# Fitting a nanobody to 4a-hydroxytetrahydrobiopterin dehydratase

On 4a-hydroxytetrahydrobiopterin dehydratase, an exposed strand leads through a short loop into a helical patch bearing leucine, tryptophan and acidic side chains. This is the surface our nanobody covers. All structures and binding effects here are computed, not measured.

Target: MGFETLLGKTPATLEEIRIRVGHALQRHPLCRNVRFDIVSVPRTARGGNWTISLHAVEPTALWEASDIVADIQAAYDLQAARA

Starting nanobody: DVQLVESGGGLVQAGGSLGLSCAASGTIEDAYLQGWYRQAPGKQREMVATSSKGGVASYADSAKGRFTISRDNAKNTVYLQMNSLKPEDTAVYYCNYFIKSGSKKFENYWGQGTQVTVSS

Structure prediction before any mutation:
């Protein structure tokens, strides 16, 4: 049984995840103007199926972005685009 | 106390590929960044690619699209796959391990470096 209801994750489209990540990053001073891409990744036993790739940020910004994104990764799975 | 061991450097022709490896050992924090910086002669050390333990990555513009960072968290090891290499990529590549050691304090740990030379 591999659906989000049992694991507490909500399926979301790429655009929905992008919007949530963008809003969350914008609230942190170090991450406010960070450019990023949503990247699909193979699922691990405890991990989700997506992450983000950032464009040329300082390590402190990457640190804070990673912490912020982890909460969203715990809540949402990336679903396939609609056919 | 963290120790970092790089491997995989060498000489390669332009357009070629090379894979780097960096194993971290010792006291490994629950949260950290690990990745790669490089320094060419007469230039400042610059970030190439860095990844959090959870897989959030950052790439320098010069590396994006050509280099890929990946991780084996069971071994606390990051890998840098470098494709489409150019002579401008010639540098010593340093493994970096980065942590938050206080509410506003960060620390870096560095490997000894591995030489990458790209000939035309």
């Amino acid at each position: 049984m591999g659906f989000e209801t049992l694991l507490g994750k909500t399926p979301a489209t790429l655009e929905e995840i992008r919007i949530r990540v963008g809003h969350a990053l914008q609230r942190h001073p170090l991450c406010r103007n960070v450019r990023f891409d949503i990247v699909s990744v193979p699922r691990t036993a405890r991990g989700g199926n997506w992450t983000i790739s950032l464009h040329a940020v300082e390590p402190t910004a990457l640190w804070e972005a990673s912490d912020i994104v982890a909460d969203i990764q715990a809540a949402y799975d990336l679903q396939a685009a609609r056919a | 106390d963290v120790q970092l061991v790089e491997s995989g450097g060498g000489l390669v022709q332009a357009g070629g590929s090379l894979g780097l490896s960096c194993a971290a050992s010792g006291t490994i924090e629950d949260a950290y960044l690990q990745g790669w910086y490089r320094q060419a002669p007469g230039k400042q050390r610059e970030m190439v690619a860095t990844s959090s333990k959870g897989g959030v990555a950052s790439y320098a513009d010069s590396a994006k699209g050509r280099f890929t960072i990946s991780r084996d968290n069971a071994k606390n090891t990051v890998y840098l796959q470098m494709n489409s290499l150019k002579p401008e990529d010639t540098a010593v590549y340093y493994c970096n391990y980065f942590i938050k050691s206080g509410s506003k304090k960060f620390e870096n740990y560095w490997g000894q470096g591995t030489q990458v030379t790209v000939s035309s």

Numbering is sequential along each chain. The binder's CDR2 loop pairs with the target backbone from I52 to A56, while CDR1 and CDR3 gather around target W63. Each mutant is built on and compared with the working design, the best so far.

## V56T and S58F

Problem: Binder V56 rests against target I52, L54, S66 and V69, while binder S58 hydrogen-bonds to the target's V57 backbone. What do threonine and phenylalanine do here?

Solution: Predicted binding is far weaker, and no reliable pose emerges. Polarity in a greasy site or bulk against the backbone could be responsible.

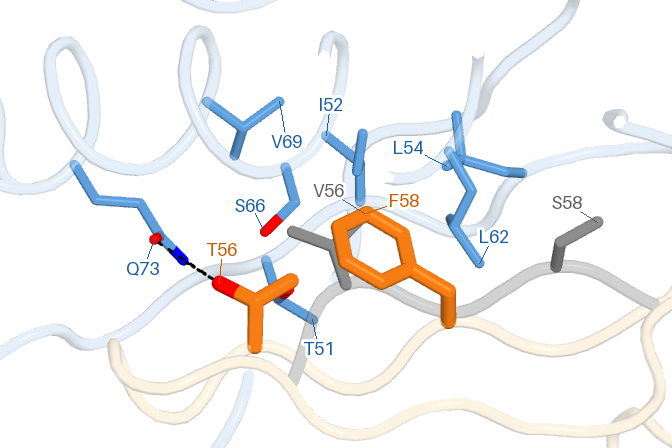
V56T and S58F near target I52, L54 and L62, with old side chains gray, new ones orange and target residues blue. Each close-up shows one of several predicted models, with close polar atoms joined by dashes; a bond that most other predictions lack is treated as absent in the text.

## K53R, A57T and S58N

Problem: Binder K53 has no steady partner, A57 pairs with the target strand, and S58 touches target V57 and L62. How do these mutations fare?

Solution: The mutant outperforms in silico and becomes the working design. R53 meets target W63 and forms a salt bridge with D67. T57 adds a hydrogen bond to target S53, and N58 bonds to the backbone of target A56 and V57. Any of these additions may contribute.

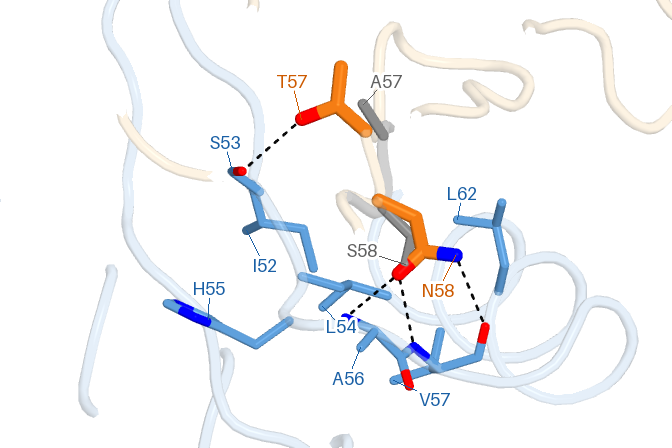
S58N and A57T along target I52 to V57.

## L33I and G54E

Problem: Binder L33 touches target P59 and L62, and the G54 backbone bonds to target T51 and Q73. What follows from changing both?

Solution: Predicted binding is reduced. I33 adds target W63 and E54 bonds to S66, but the glycine's bonds and R53's salt bridge disappear, suggesting a disturbed CDR2 turn.

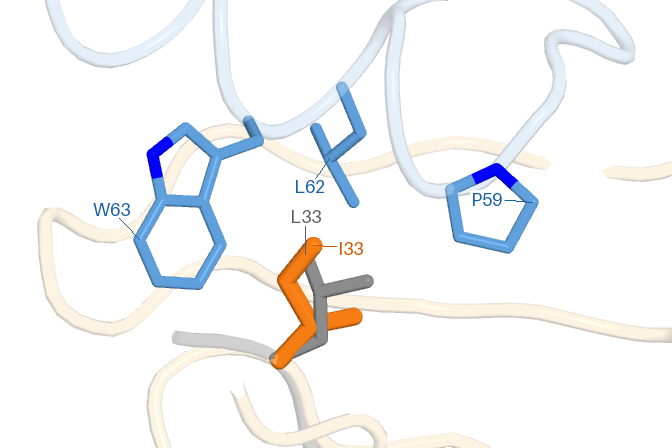
L33I beside target P59, L62 and W63.

## R53I and V56R

Problem: Binder R53 pairs with target D67, while V56 nestles among target I52, L54 and L62. What if charge and hydrophobicity trade places?

Solution: The mutant underperforms badly in silico, with no dependable pose. It plausibly sacrifices a salt bridge while burying a charge.

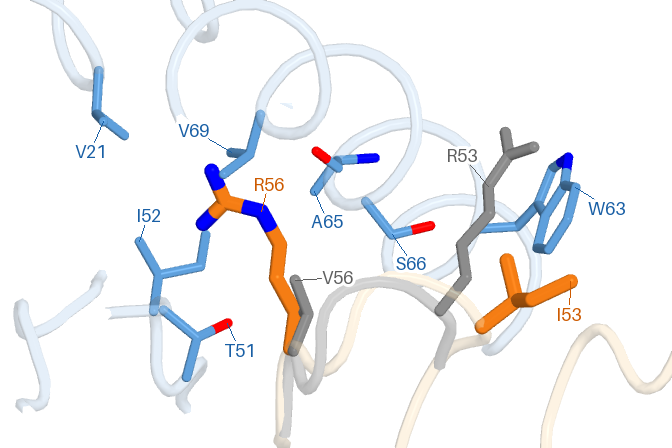
V56R and R53I laid onto the earlier pose, near target I52, W63 and S66.

## G55S and T57I

Problem: Binder G55 bonds through its backbone to target T51, and T57 bonds to target S53. How do serine and isoleucine compare?

Solution: Predicted binding drops sharply. The backbone bonds survive, but I57 merely leans on target S53. Losing the hydroxyl or glycine's flexibility may matter, though the contacts hardly explain so large a drop.

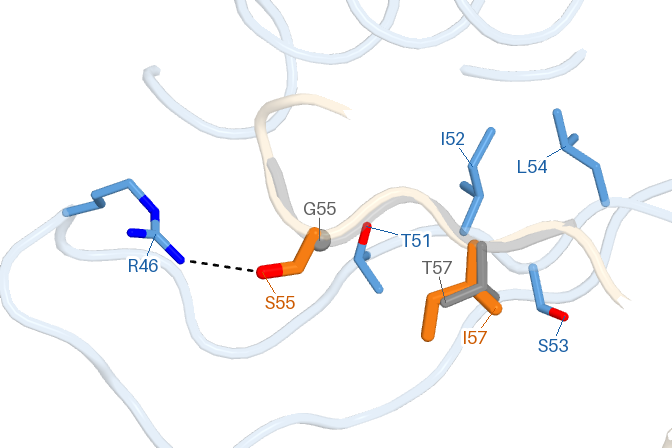
T57I and G55S beside target T51 to L54.

## Y32D, S52I and N58S

Problem: Binder Y32 touches target W63, S52 bonds to target S66, and N58 fits against the target loop. What happens when all three change?

Solution: Predicted binding is much weaker. D32 and I52 both touch target W63, while S58 bonds to the loop but stops packing against target A56 and V57. A looser fit or the new charge could be the cost.

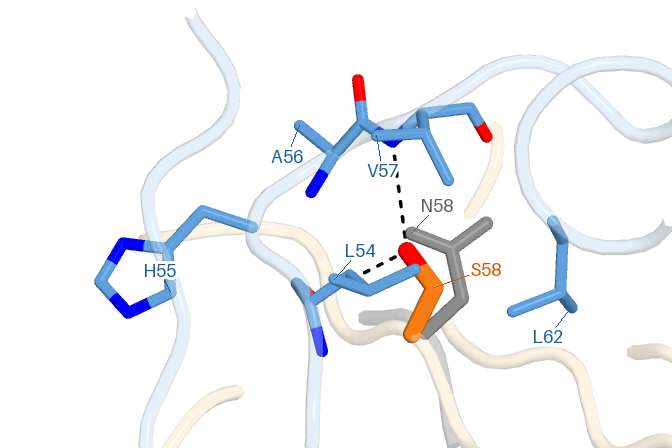
N58S against target L54 to V57.

## L33V and G54M

Problem: Binder L33 lies against target P59 and L62, and G54 bonds to target T51 and Q73. Does shrinking one and enlarging the other matter?

Solution: Predicted binding is essentially unchanged, so the working design stays. V33 touches target L62 and W63, M54 grazes the helix, and R53 loses its salt bridge, which is apparently dispensable here.

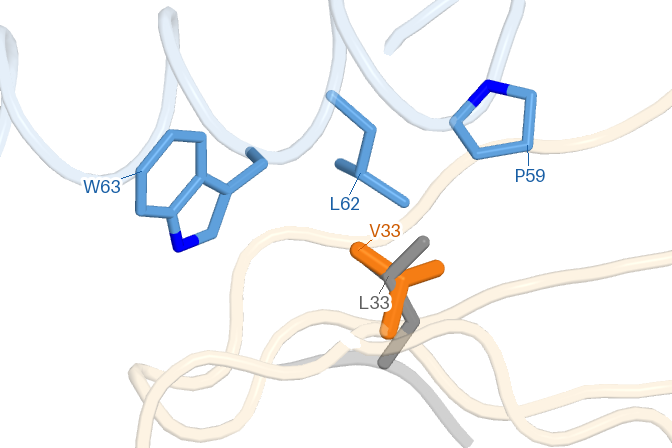
L33V beside target P59, L62 and W63.

## V56K and N58Y

Problem: Binder V56 and N58 both contact target L54 and L62. How are lysine and tyrosine received?

Solution: This pair underperforms heavily in silico and cannot be placed with confidence. Buried charge and crowding are both plausible causes.

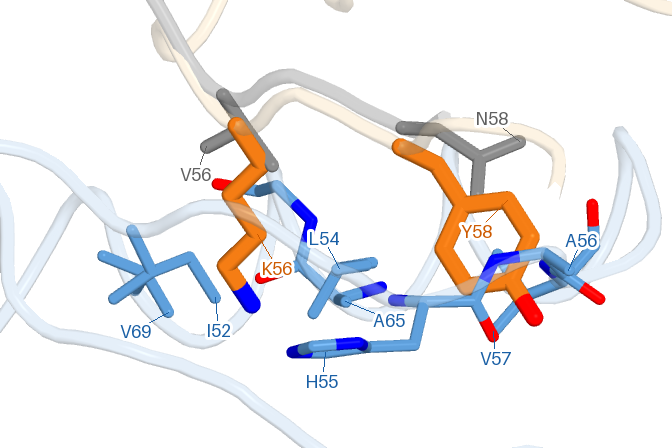
N58Y and V56K laid onto the earlier pose, near target I52, L54 and V57.

## Y32R, N58D and Y59E

Problem: Binder Y32 meets target W63, N58 bonds to the target loop, and Y59 pairs with the backbone of target L54 and A56. What do charges do here?

Solution: Predicted binding is greatly reduced, leaving no trustworthy pose. Aspartate lacks asparagine's side-chain hydrogen-bond donor, one possible cause among several.

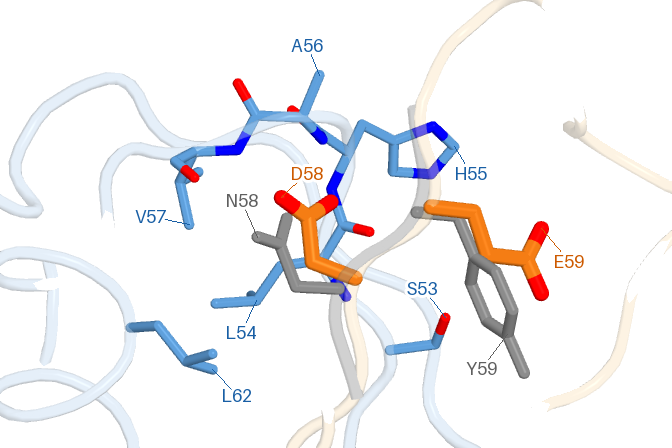
N58D and Y59E laid onto the earlier pose, along target S53 to V57.

## L33F and S51F

Problem: Binder L33 contacts target P59 and L62, while S51 only brushes L62. What do two aromatic rings bring?

Solution: The result is far weaker predicted binding. F33 trades target P59 for W63, and F51 finds no lasting partner. The rings may strain the binder's own packing.

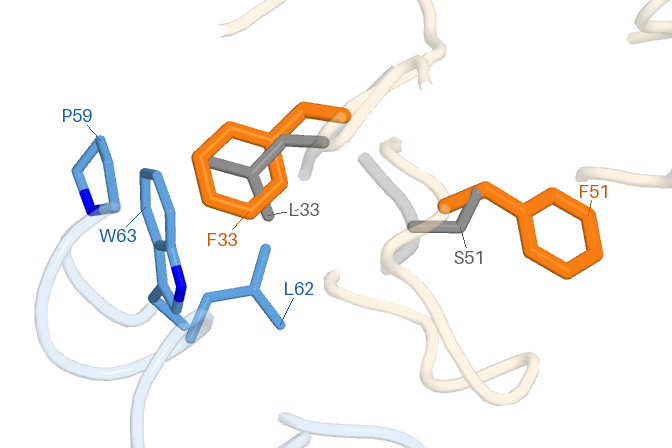
L33F and S51F near target P59, L62 and W63.

## Y32E and L33R

Problem: Binder Y32 and L33 together cover target P59, L62 and W63. How does a charged pair compare?

Solution: It underperforms in silico. E32 still touches target W63, but R33 keeps only L62. This nonpolar patch probably suits charges poorly.

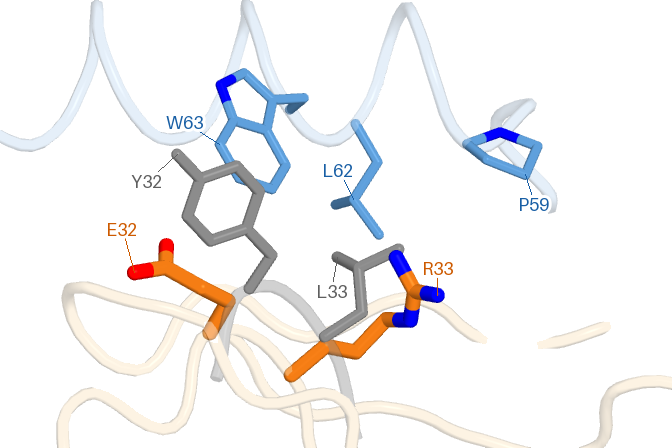
L33R and Y32E beside target P59, L62 and W63.

## Y32F and S52E

Problem: Binder Y32 leans on target W63, and S52 contacts target L62 and S66. What do phenylalanine and glutamate change?

Solution: Predicted binding falls steeply, with no convincing pose. An acid beside target L62 looks the likelier problem, but neither mutation is tested alone.

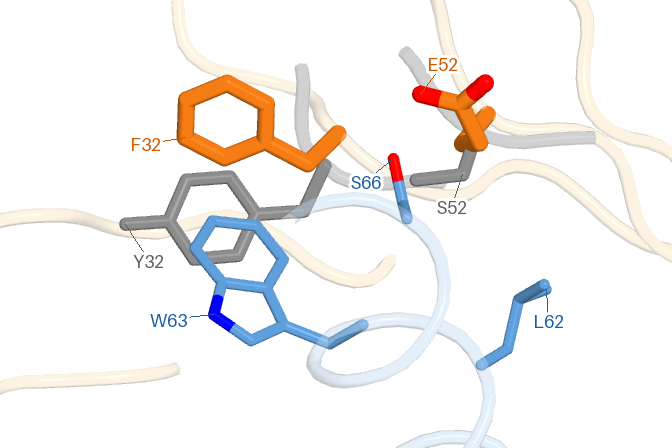
S52E and Y32F near target L62, W63 and S66.

## T57N and N58M

Problem: Binder T57 and N58 hydrogen-bond along target I52 to V57. What happens when both are replaced?

Solution: Predicted binding is much reduced. The pose shifts, with N57 bonding to target T51 and M58 meeting I52, L62 and S66. The original strand pairing appears to have slipped.

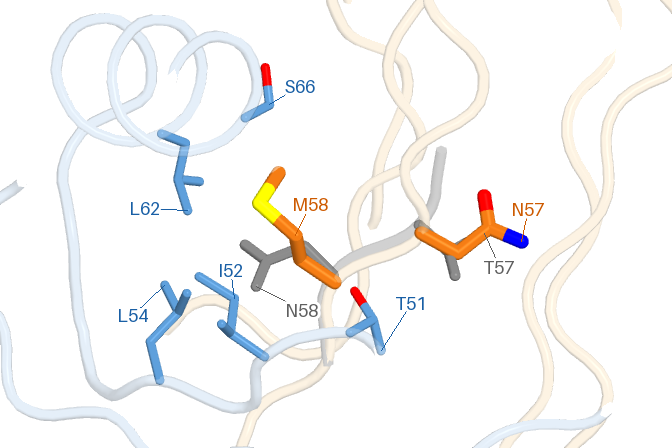
N58M and T57N near target T51, I52 and L62, with the old binder laid onto the new pose.

## L33I and S52I

Problem: Binder L33 touches target P59 and L62, while S52 touches L62 and bonds to target S66. How do two isoleucines fare?

Solution: Predicted binding is stronger, making this the working design. Both reach target L62 and W63, and binder F98 and K100 regain W63 as Y32 and R53 leave it. Hydrophobic packing seems to outweigh the lost hydrogen bond. Each mutation appeared earlier in an underperforming mutant, so context evidently matters.

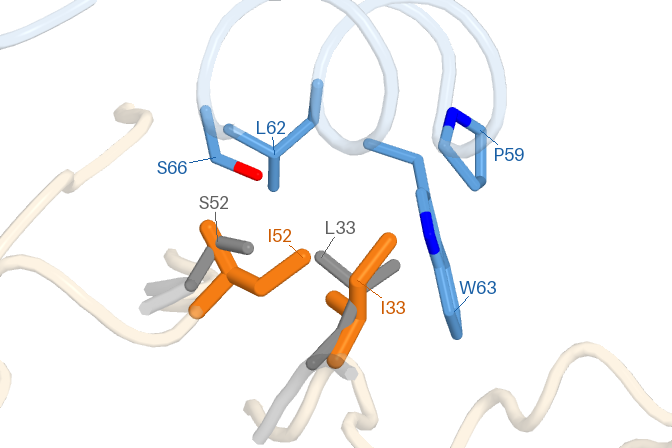
L33I and S52I against target P59, L62, W63 and S66.

## F98A and K100R

Problem: In CDR3, binder F98 contacts target P59 and W63, and K100 also lies against W63. What comes of alanine and arginine?

Solution: Predicted binding is improved, and both mutations carry forward. A98 scarcely reaches W63, while R100 packs there and forms a salt bridge with target E64. Binder F106 gains target P59. The charge pair, the freed space or both may help.

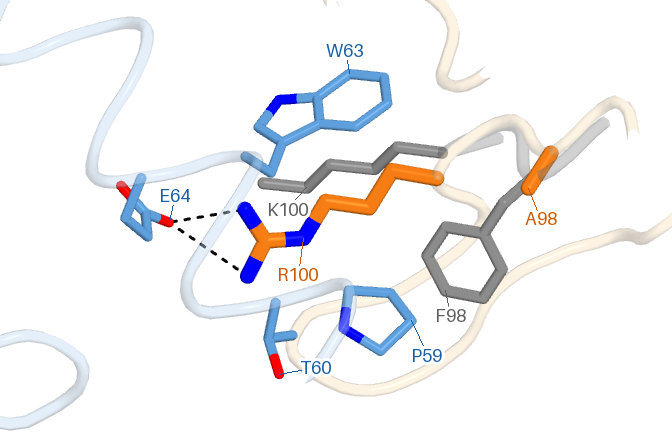
K100R and F98A near target P59, W63 and E64.

## R53P and G55D

Problem: Binder R53 pairs with target D67, and the G55 backbone bonds to target T51. How does this turn respond to proline and aspartate?

Solution: The mutant underperforms in silico. P53 makes a backbone bond to target S66 and D55 retains T51, but the salt bridge and binder V56's bond to T51 vanish. A stiffer turn may fit less well.

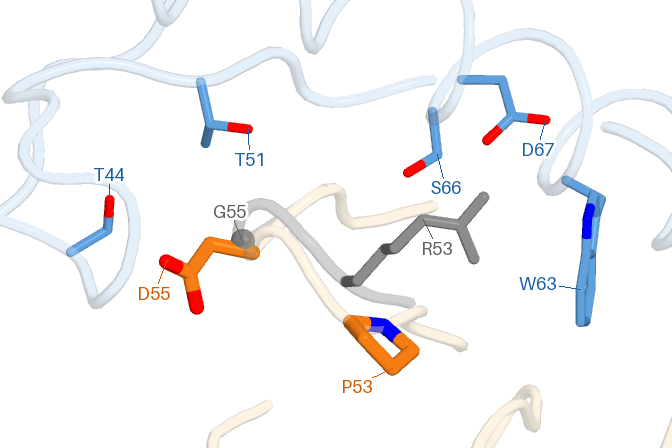
G55D and R53P near target T51, S66 and D67.

## R53K and N58R

Problem: Binder R53 reaches target D67, while N58 bonds to target A56 and V57. What is the effect of lysine and arginine?

Solution: Predicted binding is far weaker, with no credible pose. The starting design accommodated K53, so suspicion falls on the long, charged R58.

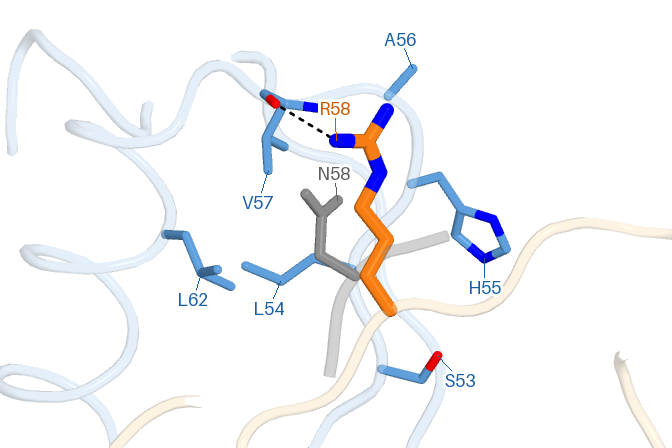
N58R beside target L54 to V57 and L62.

## I33L, N58T and S103H

Problem: Binder I33 spans target P59, L62 and W63, N58 holds the target loop, and S103 skims target T60. Where do these mutations lead?

Solution: The mutant underperforms by a wide margin in silico. L33 keeps only P59, and H103 has no stable contact. T58 still bonds to the loop, but binder Y59 loses its pairing with target L54. Poorer packing and pairing may both contribute.

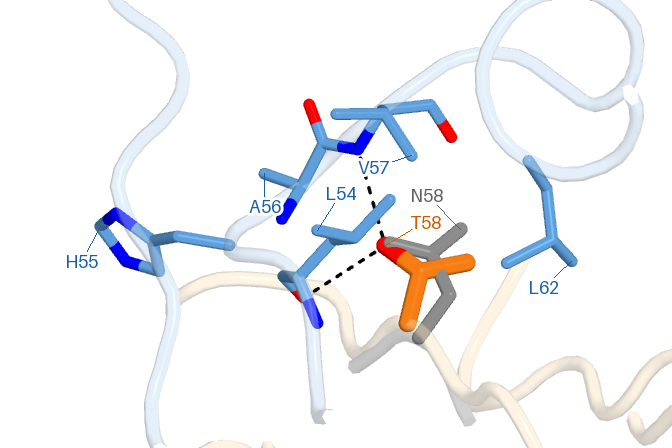
N58T beside target L54 to V57 and L62.

## The final design

The best design carries L33I, S52I, K53R, A57T, S58N, F98A and K100R, and its predicted binding is far stronger than the starting nanobody's.

Final sequence: DVQLVESGGGLVQAGGSLGLSCAASGTIEDAYIQGWYRQAPGKQREMVATSIRGGVTNYADSAKGRFTISRDNAKNTVYLQMNSLKPEDTAVYYCNYAIRSGSKKFENYWGQGTQVTVSS

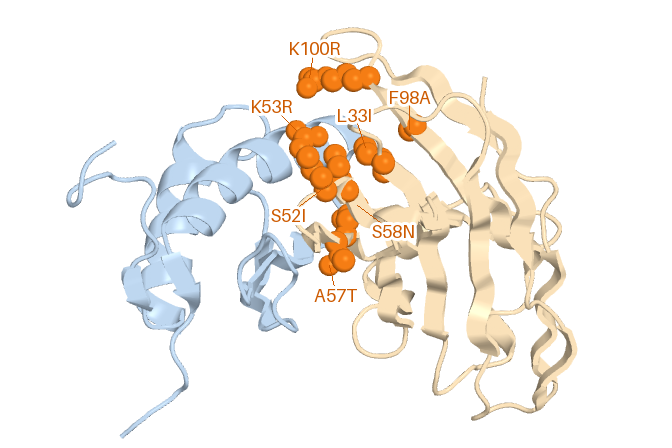
The final complex, with the target pale blue, the binder pale orange and mutated side chains as orange spheres.

## What this target wants

Along the target strand and loop, the predictions favor backbone pairing through binder T57 and Y59, supported by a compact hydrophobic V56 and a hydrogen-bonding N58. Glycines at binder positions 54 and 55 suit the turn, although M54 is tolerated alongside V33.

On the helix, they favor branched hydrophobic side chains at binder positions 33 and 52 against target L62 and W63, with binder A31 and F106 also covering the tryptophan. Complementary charges ring the site: binder R53, R100, D61 and K64 pair with target D67, E64, R35 and D37, respectively.

The predictions argue against charge at binder positions 33, 52 and 56, bulk at 58, and disruption of the strand pairing. Because every mutant combines mutations, these preferences remain inferences.